# A nanobody against an orphan protein from Pseudoalteromonas tunicata

Our starting design was a 124-residue nanobody, set against a mostly helical surface of an orphan protein from Pseudoalteromonas tunicata. Every structure and every effect on binding came from computation, and none was measured.

The target sequence, possibly one domain of the protein: MKMKKLTIAVITSIATMATLSVNAASFEATNNSLETNLCMVAATGDTSQFYRTLRQQQREIRDVAKSVHCNGVSIAKFAKEHGATQIAKKLARFQ

The starting nanobody: QVQLQESGGGLEQAGDSLRLSCAASGLTSDTIALGWFRQAPGKEREFVAYILTLGGGTYYTNSVKGRFTISRDNAKNTVYLQMNSLKPEDTAVYYCARSRSVSNLYSSGSYDYWGQGTQVTVSS

Co-folded model of the target and the binder:
Amino acid sequence: MKMKKLTIAVITSIATMATLSVNAASFEATNNSLETNLCMVAATGDTSQFYRTLRQQQREIRDVAKSVHCNGVSIAKFAKEHGATQIAKKLARFQ
Amino acid sequence: QVQLQESGGGLEQAGDSLRLSCAASGLTSDTIALGWFRQAPGKEREFVAYILTLGGGTYYTNSVKGRFTISRDNAKNTVYLQMNSLKPEDTAVYYCARSRSVSNLYSSGSYDYWGQGTQVTVSS
Repeated sequence: MKMKKLTIAVITSIATMATLSVNAASFEATNNSLETNLCMVAATGDTSQFYRTLRQQQREIRDVAKSVHCNGVSIAKFAKEHGATQIAKKLARFQ
Repeated sequence: QVQLQESGGGLEQAGDSLRLSCAASGLTSDTIALGWFRQAPGKEREFVAYILTLGGGTYYTNSVKGRFTISRDNAKNTVYLQMNSLKPEDTAVYYCARSRSVSNLYSSGSYDYWGQGTQVTVSS
């Protein structure tokens, strides 16, 4: 008669730091980079560069004005806070 | 490797001026802002000012507007904080920091590299 004896080994746990999913972090960083670039260019006050950036990202100014936030405020307000008055006015028209 | 080293702290009298420097090395092209924070004894680290790396736009906490100026010398990779009309309440350790995010630039949590700090003491 064989009795199966389960030997419970007490393993001292070495705390291993769980790595976050690279795919999830990568996706969030990519989205943040595109909107961050819109924020940065809006704050420069360079209207030509701003519209070029919109075209490069295939974004419409109406959508960007409604959905993009910079430093916790709308992109229009962020532009205004940094002296980019013309870009701020164009964005504010679509609020 | 990003490294930030502050200098220029010291003992000043109220009404005096002082300029802090932050020598930055190893900044990557995704750097969004360089900022100054300060921490007074027994208080949390608080935002002072930031400068955007593209176009040089600046922003200040209300208590330093008109007195402090943040600037950057791109050729030297150095950020400055010119502090005029110093007050005793400006006494703190001043930290330079780098952010790669335009989200919540007023929060220390948005900055991923920090200098060791420089002490500024303002006596009345």

Numbering runs sequentially along each chain, without an antibody scheme. In CDR1, the binder's Ile32 rested on the target's Thr36 and Met40. In CDR2, Leu52 and Leu54 covered a helical patch made of the target's Met40, Val41, Thr44, Phe78 and His82. The binder's Tyr50 hydrogen-bonded to the target's Asn71 and His82, and its Tyr59 lay against the target's Glu81.

In CDR3, Val102 sat among the target's Thr36, Cys39 and Phe78. That residue and the binder's Asn104, Leu105 and Tyr106 all hydrogen-bonded to Asn71, in a loop of the target. Each new design was made from the running best and compared with it.

## The CDR2 and CDR3 loops

With serine in place of Gly57 and isoleucine in place of Val102, the binder was predicted to hold the target more firmly. Ser57 packed against the target's His82, which glycine had only grazed. Ile102 kept valine's contacts, including the backbone hydrogen bond to the target's Asn71. Either side chain may have filled spare room, so neither could take the credit alone. Both were carried forward.

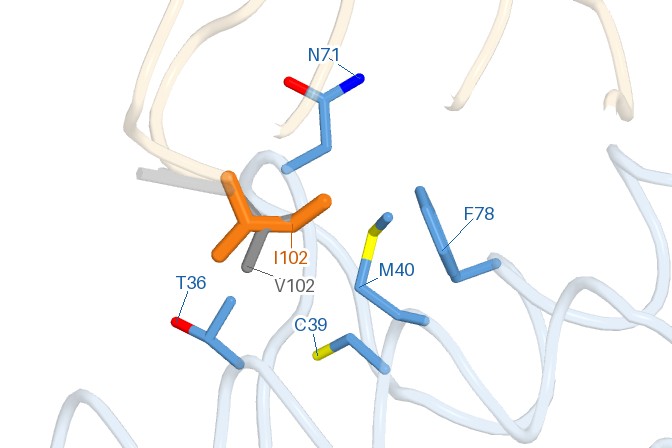
Isoleucine (orange) in place of Val102 (gray), with target residues in blue, including Thr36, Cys39, Asn71 and Phe78. Only one of the repeated predictions is pictured each time, with dashes for its possible hydrogen bonds; some don't hold up in repeat predictions, and the text doesn't count them.

Versus the running best, the design with lysine in place of Leu54, asparagine in place of Ser103 and glycine in place of Ser110 was expected to be the stronger binder. Lys54 gave up the target's Thr44 but hydrogen-bonded to its Asn37, while still lying along Met40 and Val41. Asn103 gained a hydrogen bond to the backbone of the target's Asn71. Position 110 had no lasting contact before or after.

Elsewhere, the binder's Ser57 gained a hydrogen bond to the target's Ala43 backbone, and Tyr106 gained one to its Glu81. The binder's Tyr50 lost its bond to Asn71 and its packing on His82. The richer polar network plausibly helped, and all three swaps stayed.

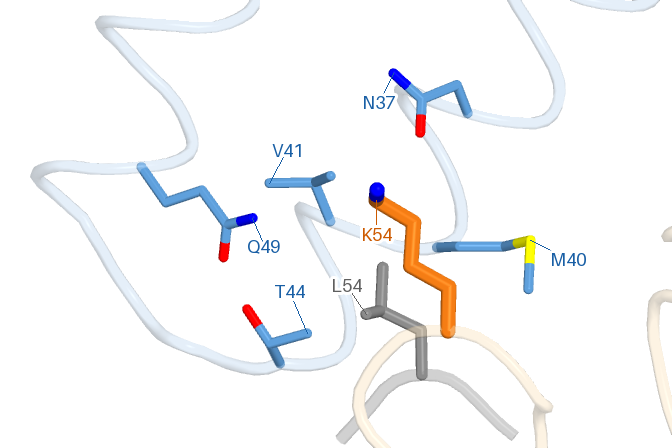
Lysine in place of Leu54, beside the target's Asn37, Met40, Val41 and Thr44.

Valine in place of Thr58 pushed predicted binding upward. Both residues only brushed the target's His82, so the contacts did not explain the gain. This design became the running best.

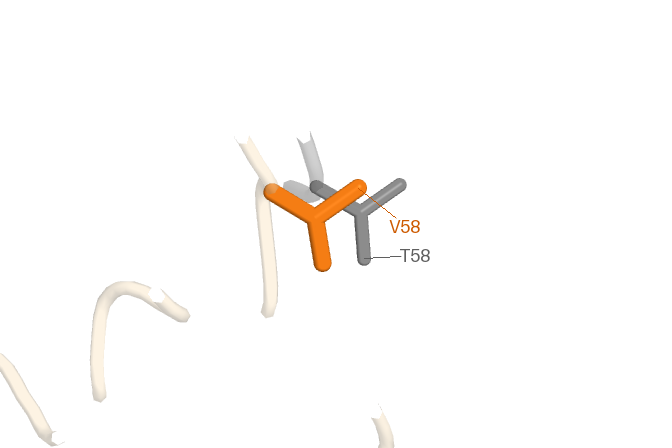
Valine in place of Thr58, with no target residue near enough to draw.

## CDR2 beside Ala43 and His82

Next came methionine in place of Tyr50, asparagine in place of Ser57 and tryptophan in place of Tyr59, and the computed verdict was a large loss. The original residues had engaged the target's His82, Ala43 and Glu81. The variant could not be placed reliably, so I could not say which swap did the damage.

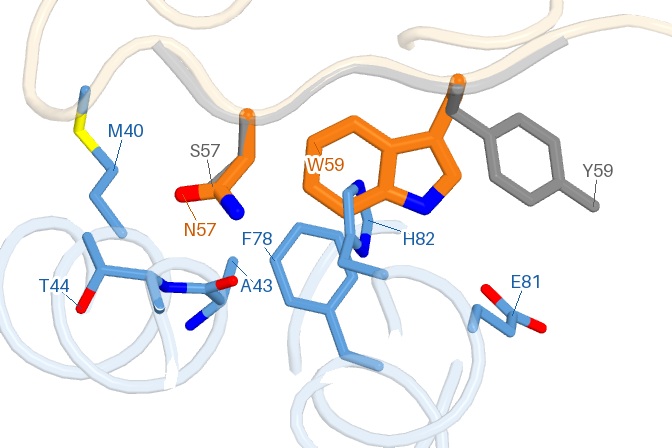
Asparagine in place of Ser57 and tryptophan in place of Tyr59, laid onto the earlier pose near the target's Ala43, Glu81 and His82.

With aspartate in place of Ser57, the binder was predicted to hold the target far less firmly, and again no dependable pose emerged. Serine's hydroxyl could donate a hydrogen bond to the backbone of the target's Ala43. A larger, negatively charged carboxylate could not, and was probably a poor fit there.

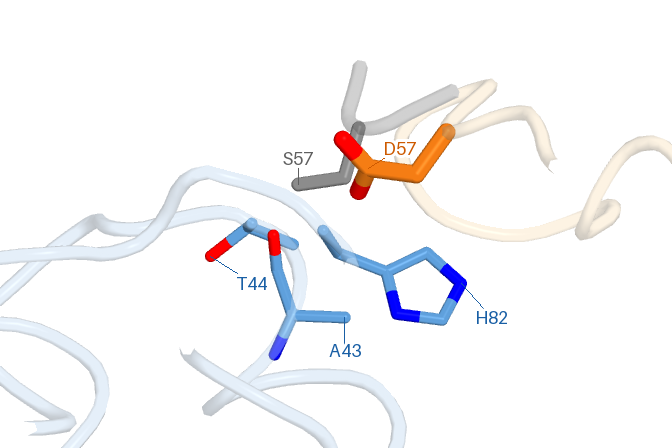
Aspartate in place of Ser57, near the target's Ala43, Thr44 and His82.

Versus the running best, the design with threonine in place of Ser57 was modelled as much the weaker binder. Threonine packed on the target's Ala43 and His82, but the backbone hydrogen bond was gone. Keeping a hydroxyl was not enough, perhaps because the extra methyl group crowded the site. Ser57 stayed.

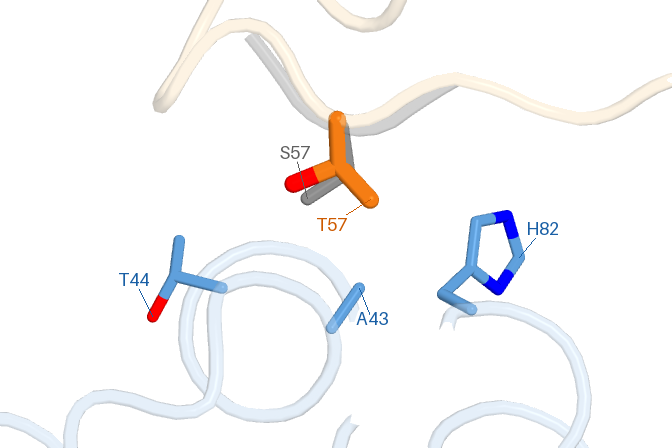
Threonine in place of Ser57, beside the target's Ala43, Thr44 and His82.

## The Asn71 loop and the edges of the interface

Alanine in place of Tyr106 pushed predicted binding downward. Tyrosine had packed on the target's Asn71 and hydrogen-bonded to both Asn71 and Glu81. Alanine, with neither the ring nor the hydroxyl, hardly reached Asn71, which probably accounted for the loss.

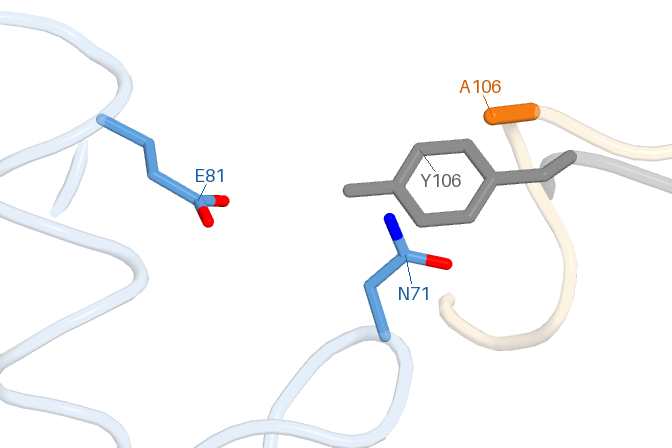
Alanine in place of Tyr106, with the target's Asn71 and Glu81.

For arginine in place of Thr53, threonine in place of Val58 and serine in place of Asn103, the computed verdict was a large loss. Arg53 found no stable partner, where threonine had grazed the target's Met40. Position 58 still only brushed the target's His82, and Ser103 lost the bond to the backbone of its Asn71. Two of these swaps reversed changes from earlier improved designs, but their shares could not be separated from arginine's.

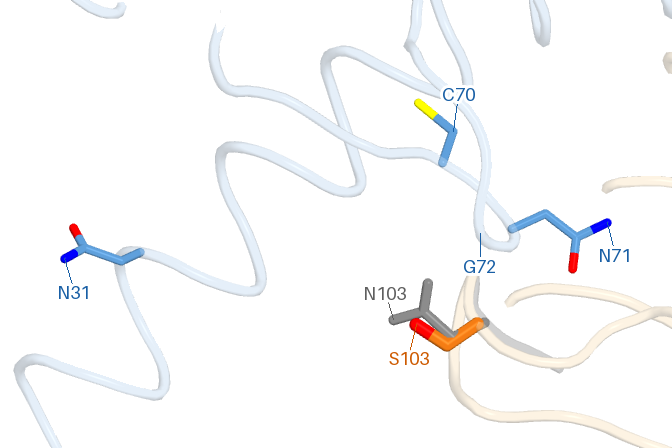
Serine in place of Asn103, near the target's Cys70, Asn71 and Gly72.

With valine in place of Ala33, the binder was predicted to hold the target more firmly. Neither residue made steady contact with the target, so any benefit was presumably indirect, perhaps through firmer support of the binding loops. Val33 joined the running best.

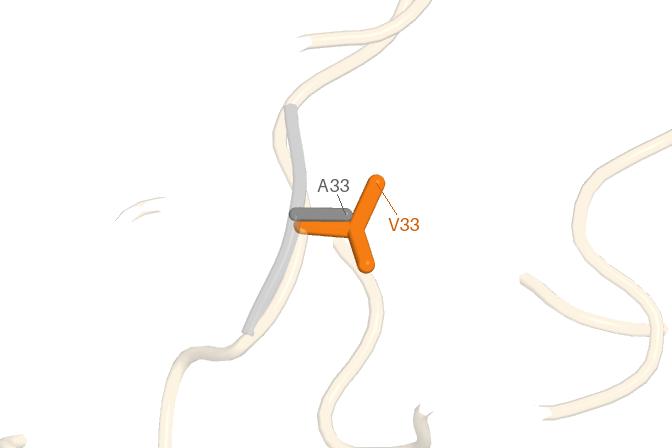
Valine in place of Ala33, with no target residue within drawing range.

Versus the running best, the design with asparagine in place of Tyr106 was expected to be the weaker binder. Asparagine hydrogen-bonded to the target's Asn71, but lost the packing there and the bond to Glu81. Together with the alanine result, this suggested that tyrosine's reach and ring mattered beyond a single polar contact.

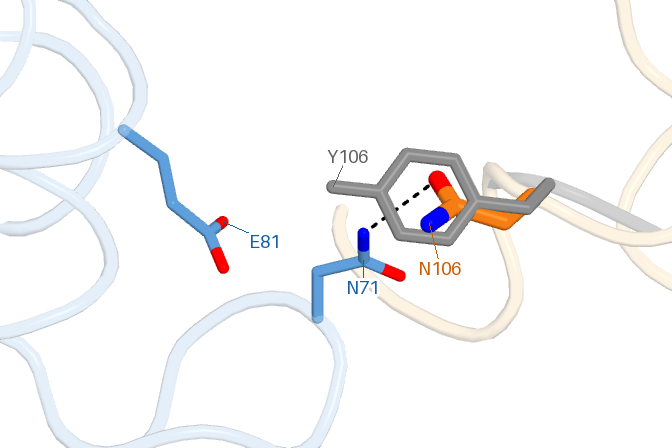
Asparagine in place of Tyr106, with the target's Asn71 and Glu81.

## Around Phe78 and His82, and along CDR3

Asparagine in place of Leu52, together with lysine in place of Tyr59, pushed predicted binding sharply downward and left no trustworthy pose. Leu52 had rested on the target's Met40 and Phe78, and Tyr59 on its Glu81. A polar amide would be expected to suit that greasy patch poorly, though this pair did not isolate it.

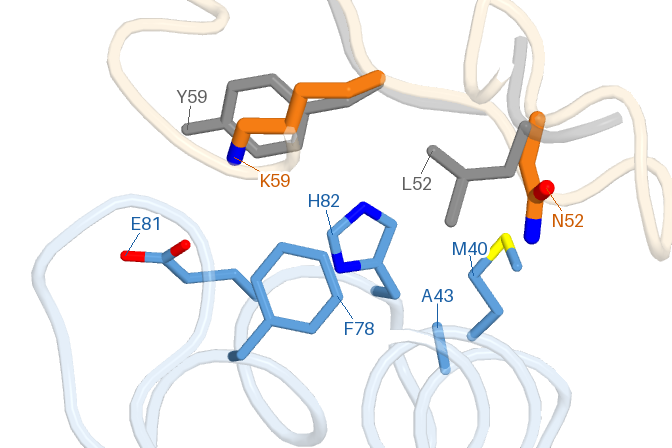
Asparagine in place of Leu52 and lysine in place of Tyr59, laid onto the earlier pose near the target's Met40, Phe78 and Glu81.

Then came serine in place of Tyr50 and glutamate in place of Leu105, for which the computed verdict was a large loss, with the pose unresolved. Serine was probably too short to replace tyrosine's hydrogen bond to the target's His82. Glutamate put a charge where leucine had packed on the target's Asn71. Either could have been responsible.

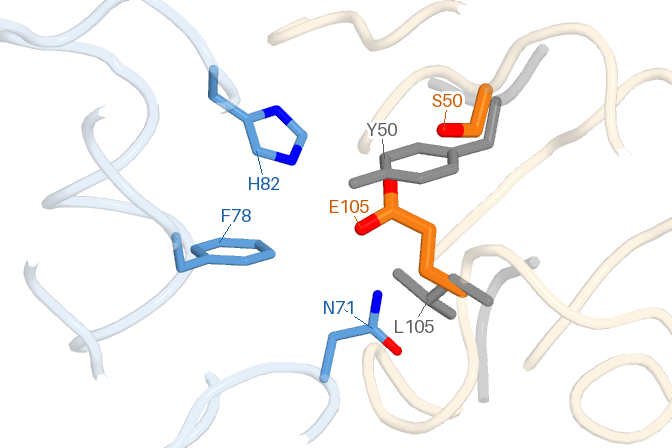
Glutamate in place of Leu105 and serine in place of Tyr50, with the target's Asn71, Phe78 and His82.

With proline in place of Ser108, the binder was predicted to hold the target about as firmly as before. Neither residue kept up a contact with the target, and the loop apparently tolerated the stiffer backbone. The swap was not carried forward.

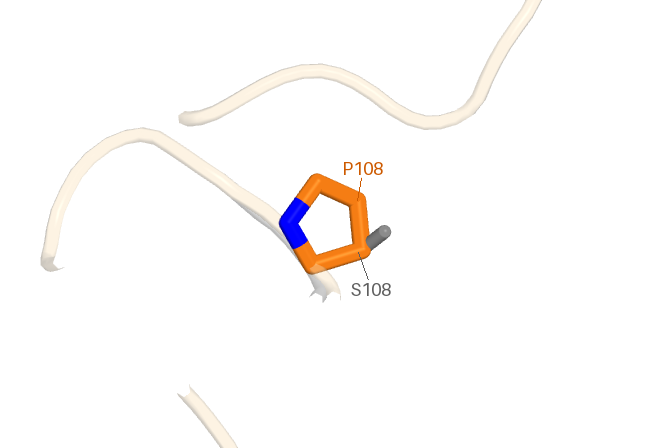
Proline in place of Ser108, with no target residue close enough to show.

Versus the running best, the design with alanine in place of Tyr50, aspartate in place of Ser57 and valine in place of Ile102 was modelled as a far weaker binder. It had no reliable pose. The swaps removed the side chains that bonded to the target's His82 and Ala43, and trimmed the one against its Phe78. Asp57 alone had already caused a large predicted loss, so this said little about the other two.

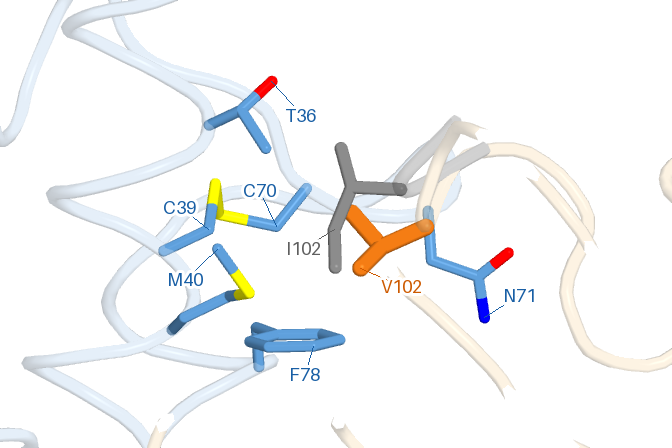
Valine in place of Ile102, laid onto the earlier pose among the target's Thr36, Cys39, Asn71 and Phe78.

## The helical face and its polar rim

Alanine in place of Gly55 pushed predicted binding steeply downward. Glycine had skimmed the target's Thr44, and alanine skimmed Met40 as well. The binder's Tyr50 gained packing on the target's His82, but its Ser57 lost the hydrogen bond to Ala43. My inference was that CDR2 needed glycine's small size or backbone freedom to position that serine.

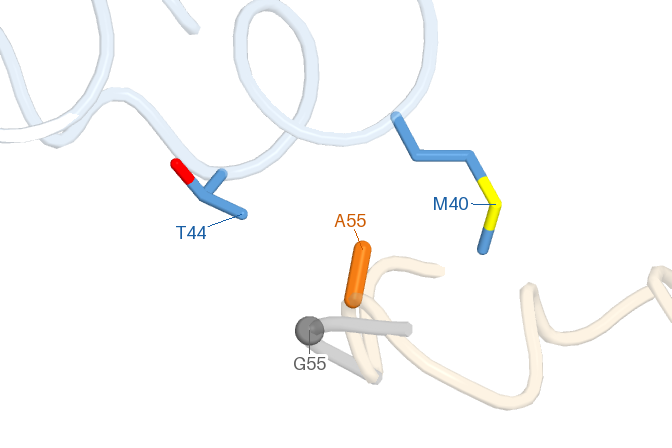
Alanine in place of Gly55, next to the target's Met40 and Thr44.

For lysine in place of Tyr59 on its own, the computed verdict was a large loss. Lysine might have paired with the target's Glu81, yet it only grazed that residue and His82. The binder's Ser57 left the target's Ala43 to bond with His82, against which Tyr50 and Leu52 now also packed. The binder's Tyr106 lost its bond to Asn71. Tyrosine's packing on Glu81 seemed to help keep the wider interface aligned.

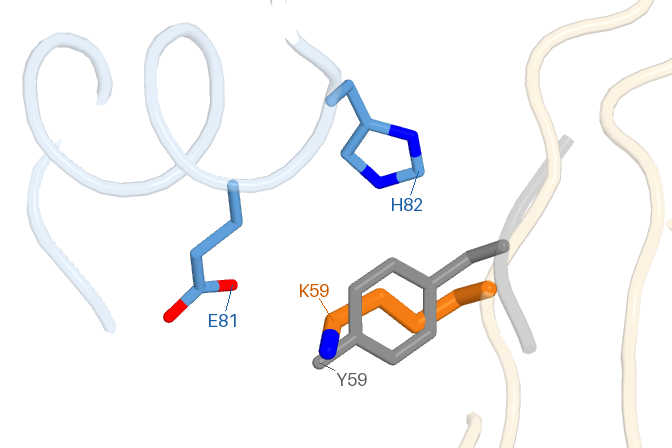
Lysine in place of Tyr59, near the target's Glu81 and His82.

With valine in place of Ile102 and leucine in place of Tyr106, the binder was predicted to hold the target much less firmly. Val102 kept its backbone bond to the target's Asn71 but traded Phe78 for Met40. Leu106 made neither of tyrosine's hydrogen bonds and scarcely met Asn71. The binder's Asn103 and Asn104 also lost their bonds to Asn71, and Ser57 its packing on the target's Ala43, while Tyr50 gained packing on His82. The two swaps together appeared to loosen CDR3's grip.

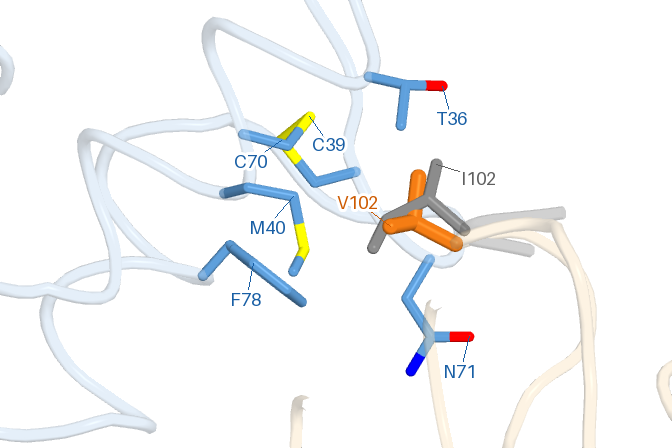
Valine in place of Ile102, among the target's Thr36, Cys39, Met40, Asn71 and Phe78.

Versus the running best, the design with asparagine in place of Lys54 and leucine in place of Tyr59 was expected to be the weaker binder. Lys54 had by now been packing along the target's Asn37, Met40 and Val41. Asparagine hydrogen-bonded to Asn37 and kept Met40, but lost Val41. Leu59 packed on the target's Glu81 and His82, and the binder's Tyr50 also gained packing on His82. The shorter reach at 54 or the missing ring at 59 may have outweighed those additions.

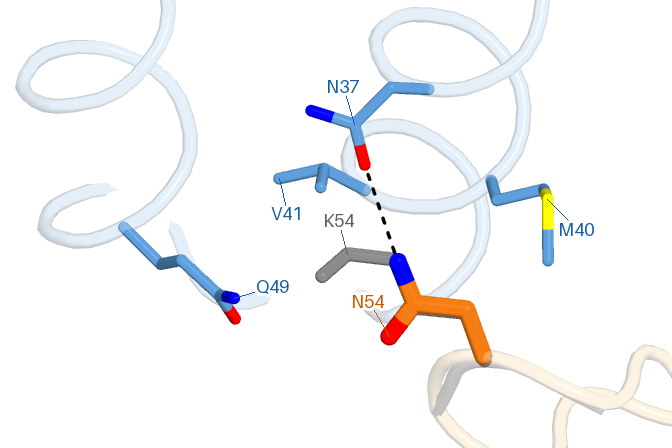
Asparagine in place of Lys54, beside the target's Asn37, Met40 and Val41.

Leucine in place of Ser57, serine in place of Ile102 and aspartate in place of Leu105 pushed predicted binding far downward, with no credible pose. Leucine could not supply serine's bond to the target's Ala43. The other swaps put polar groups where hydrophobic ones had met the target's Thr36, Cys39, Phe78 and Asn71. Any of the three could have contributed.

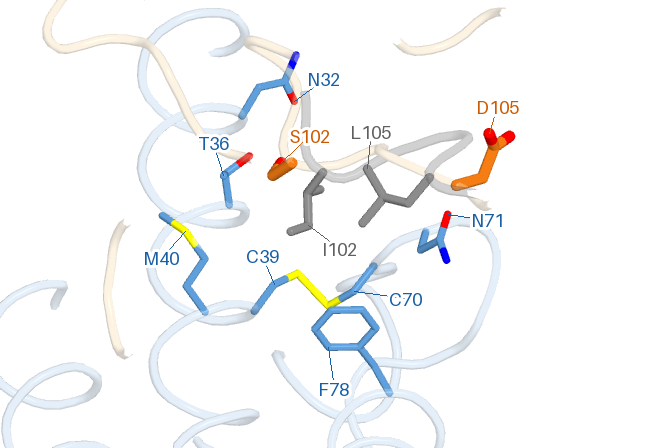
Serine in place of Ile102 and aspartate in place of Leu105, laid onto the earlier pose near the target's Thr36, Cys39, Asn71 and Phe78.

## What this target wants from a binder

The best design overall carried Val33, Lys54, Ser57, Val58, Ile102, Asn103 and Gly110. It was predicted to bind far better than the start, with a confidently modelled interface.

Its sequence: QVQLQESGGGLEQAGDSLRLSCAASGLTSDTIVLGWFRQAPGKEREFVAYILTKGGSVYYTNSVKGRFTISRDNAKNTVYLQMNSLKPEDTAVYYCARSRSINNLYSSGGYDYWGQGTQVTVSS

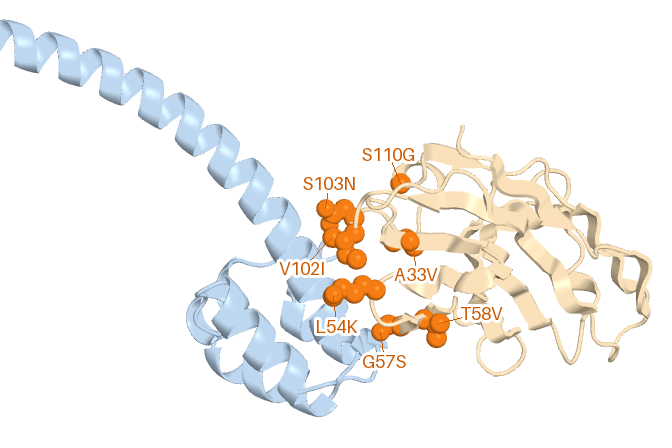
The whole final complex, with the target in pale blue, the binder in pale orange and the side chains that differ from the start as orange spheres.

The predictions favored hydrophobic cover for the target's Thr36, Cys39, Met40 and Phe78, supplied by the binder's Ile32, Leu52 and Ile102, with the long Lys54 alongside. They also favored hydrogen bonds from binder residues 102 to 106 to the target's Asn71, and retained Tyr50's bond to its His82. Apart from Tyr106, these positions changed only in combination or not at all, so their individual needs remained less certain.

The clearest preferences came from single swaps in the binder. The predictions favored glycine at 55 and a small hydrogen-bond donor, serine, at 57, facing the target's Ala43 backbone. They favored tyrosine at 59 against the target's Glu81, and tyrosine at 106 bridging its Asn71 and Glu81. Valine helped at 33 and 58, for reasons the contacts did not reveal.

What the predictions argued against was added bulk at 55 or 57, negative charge at 57, lysine at 59, and giving up the tyrosine at 106.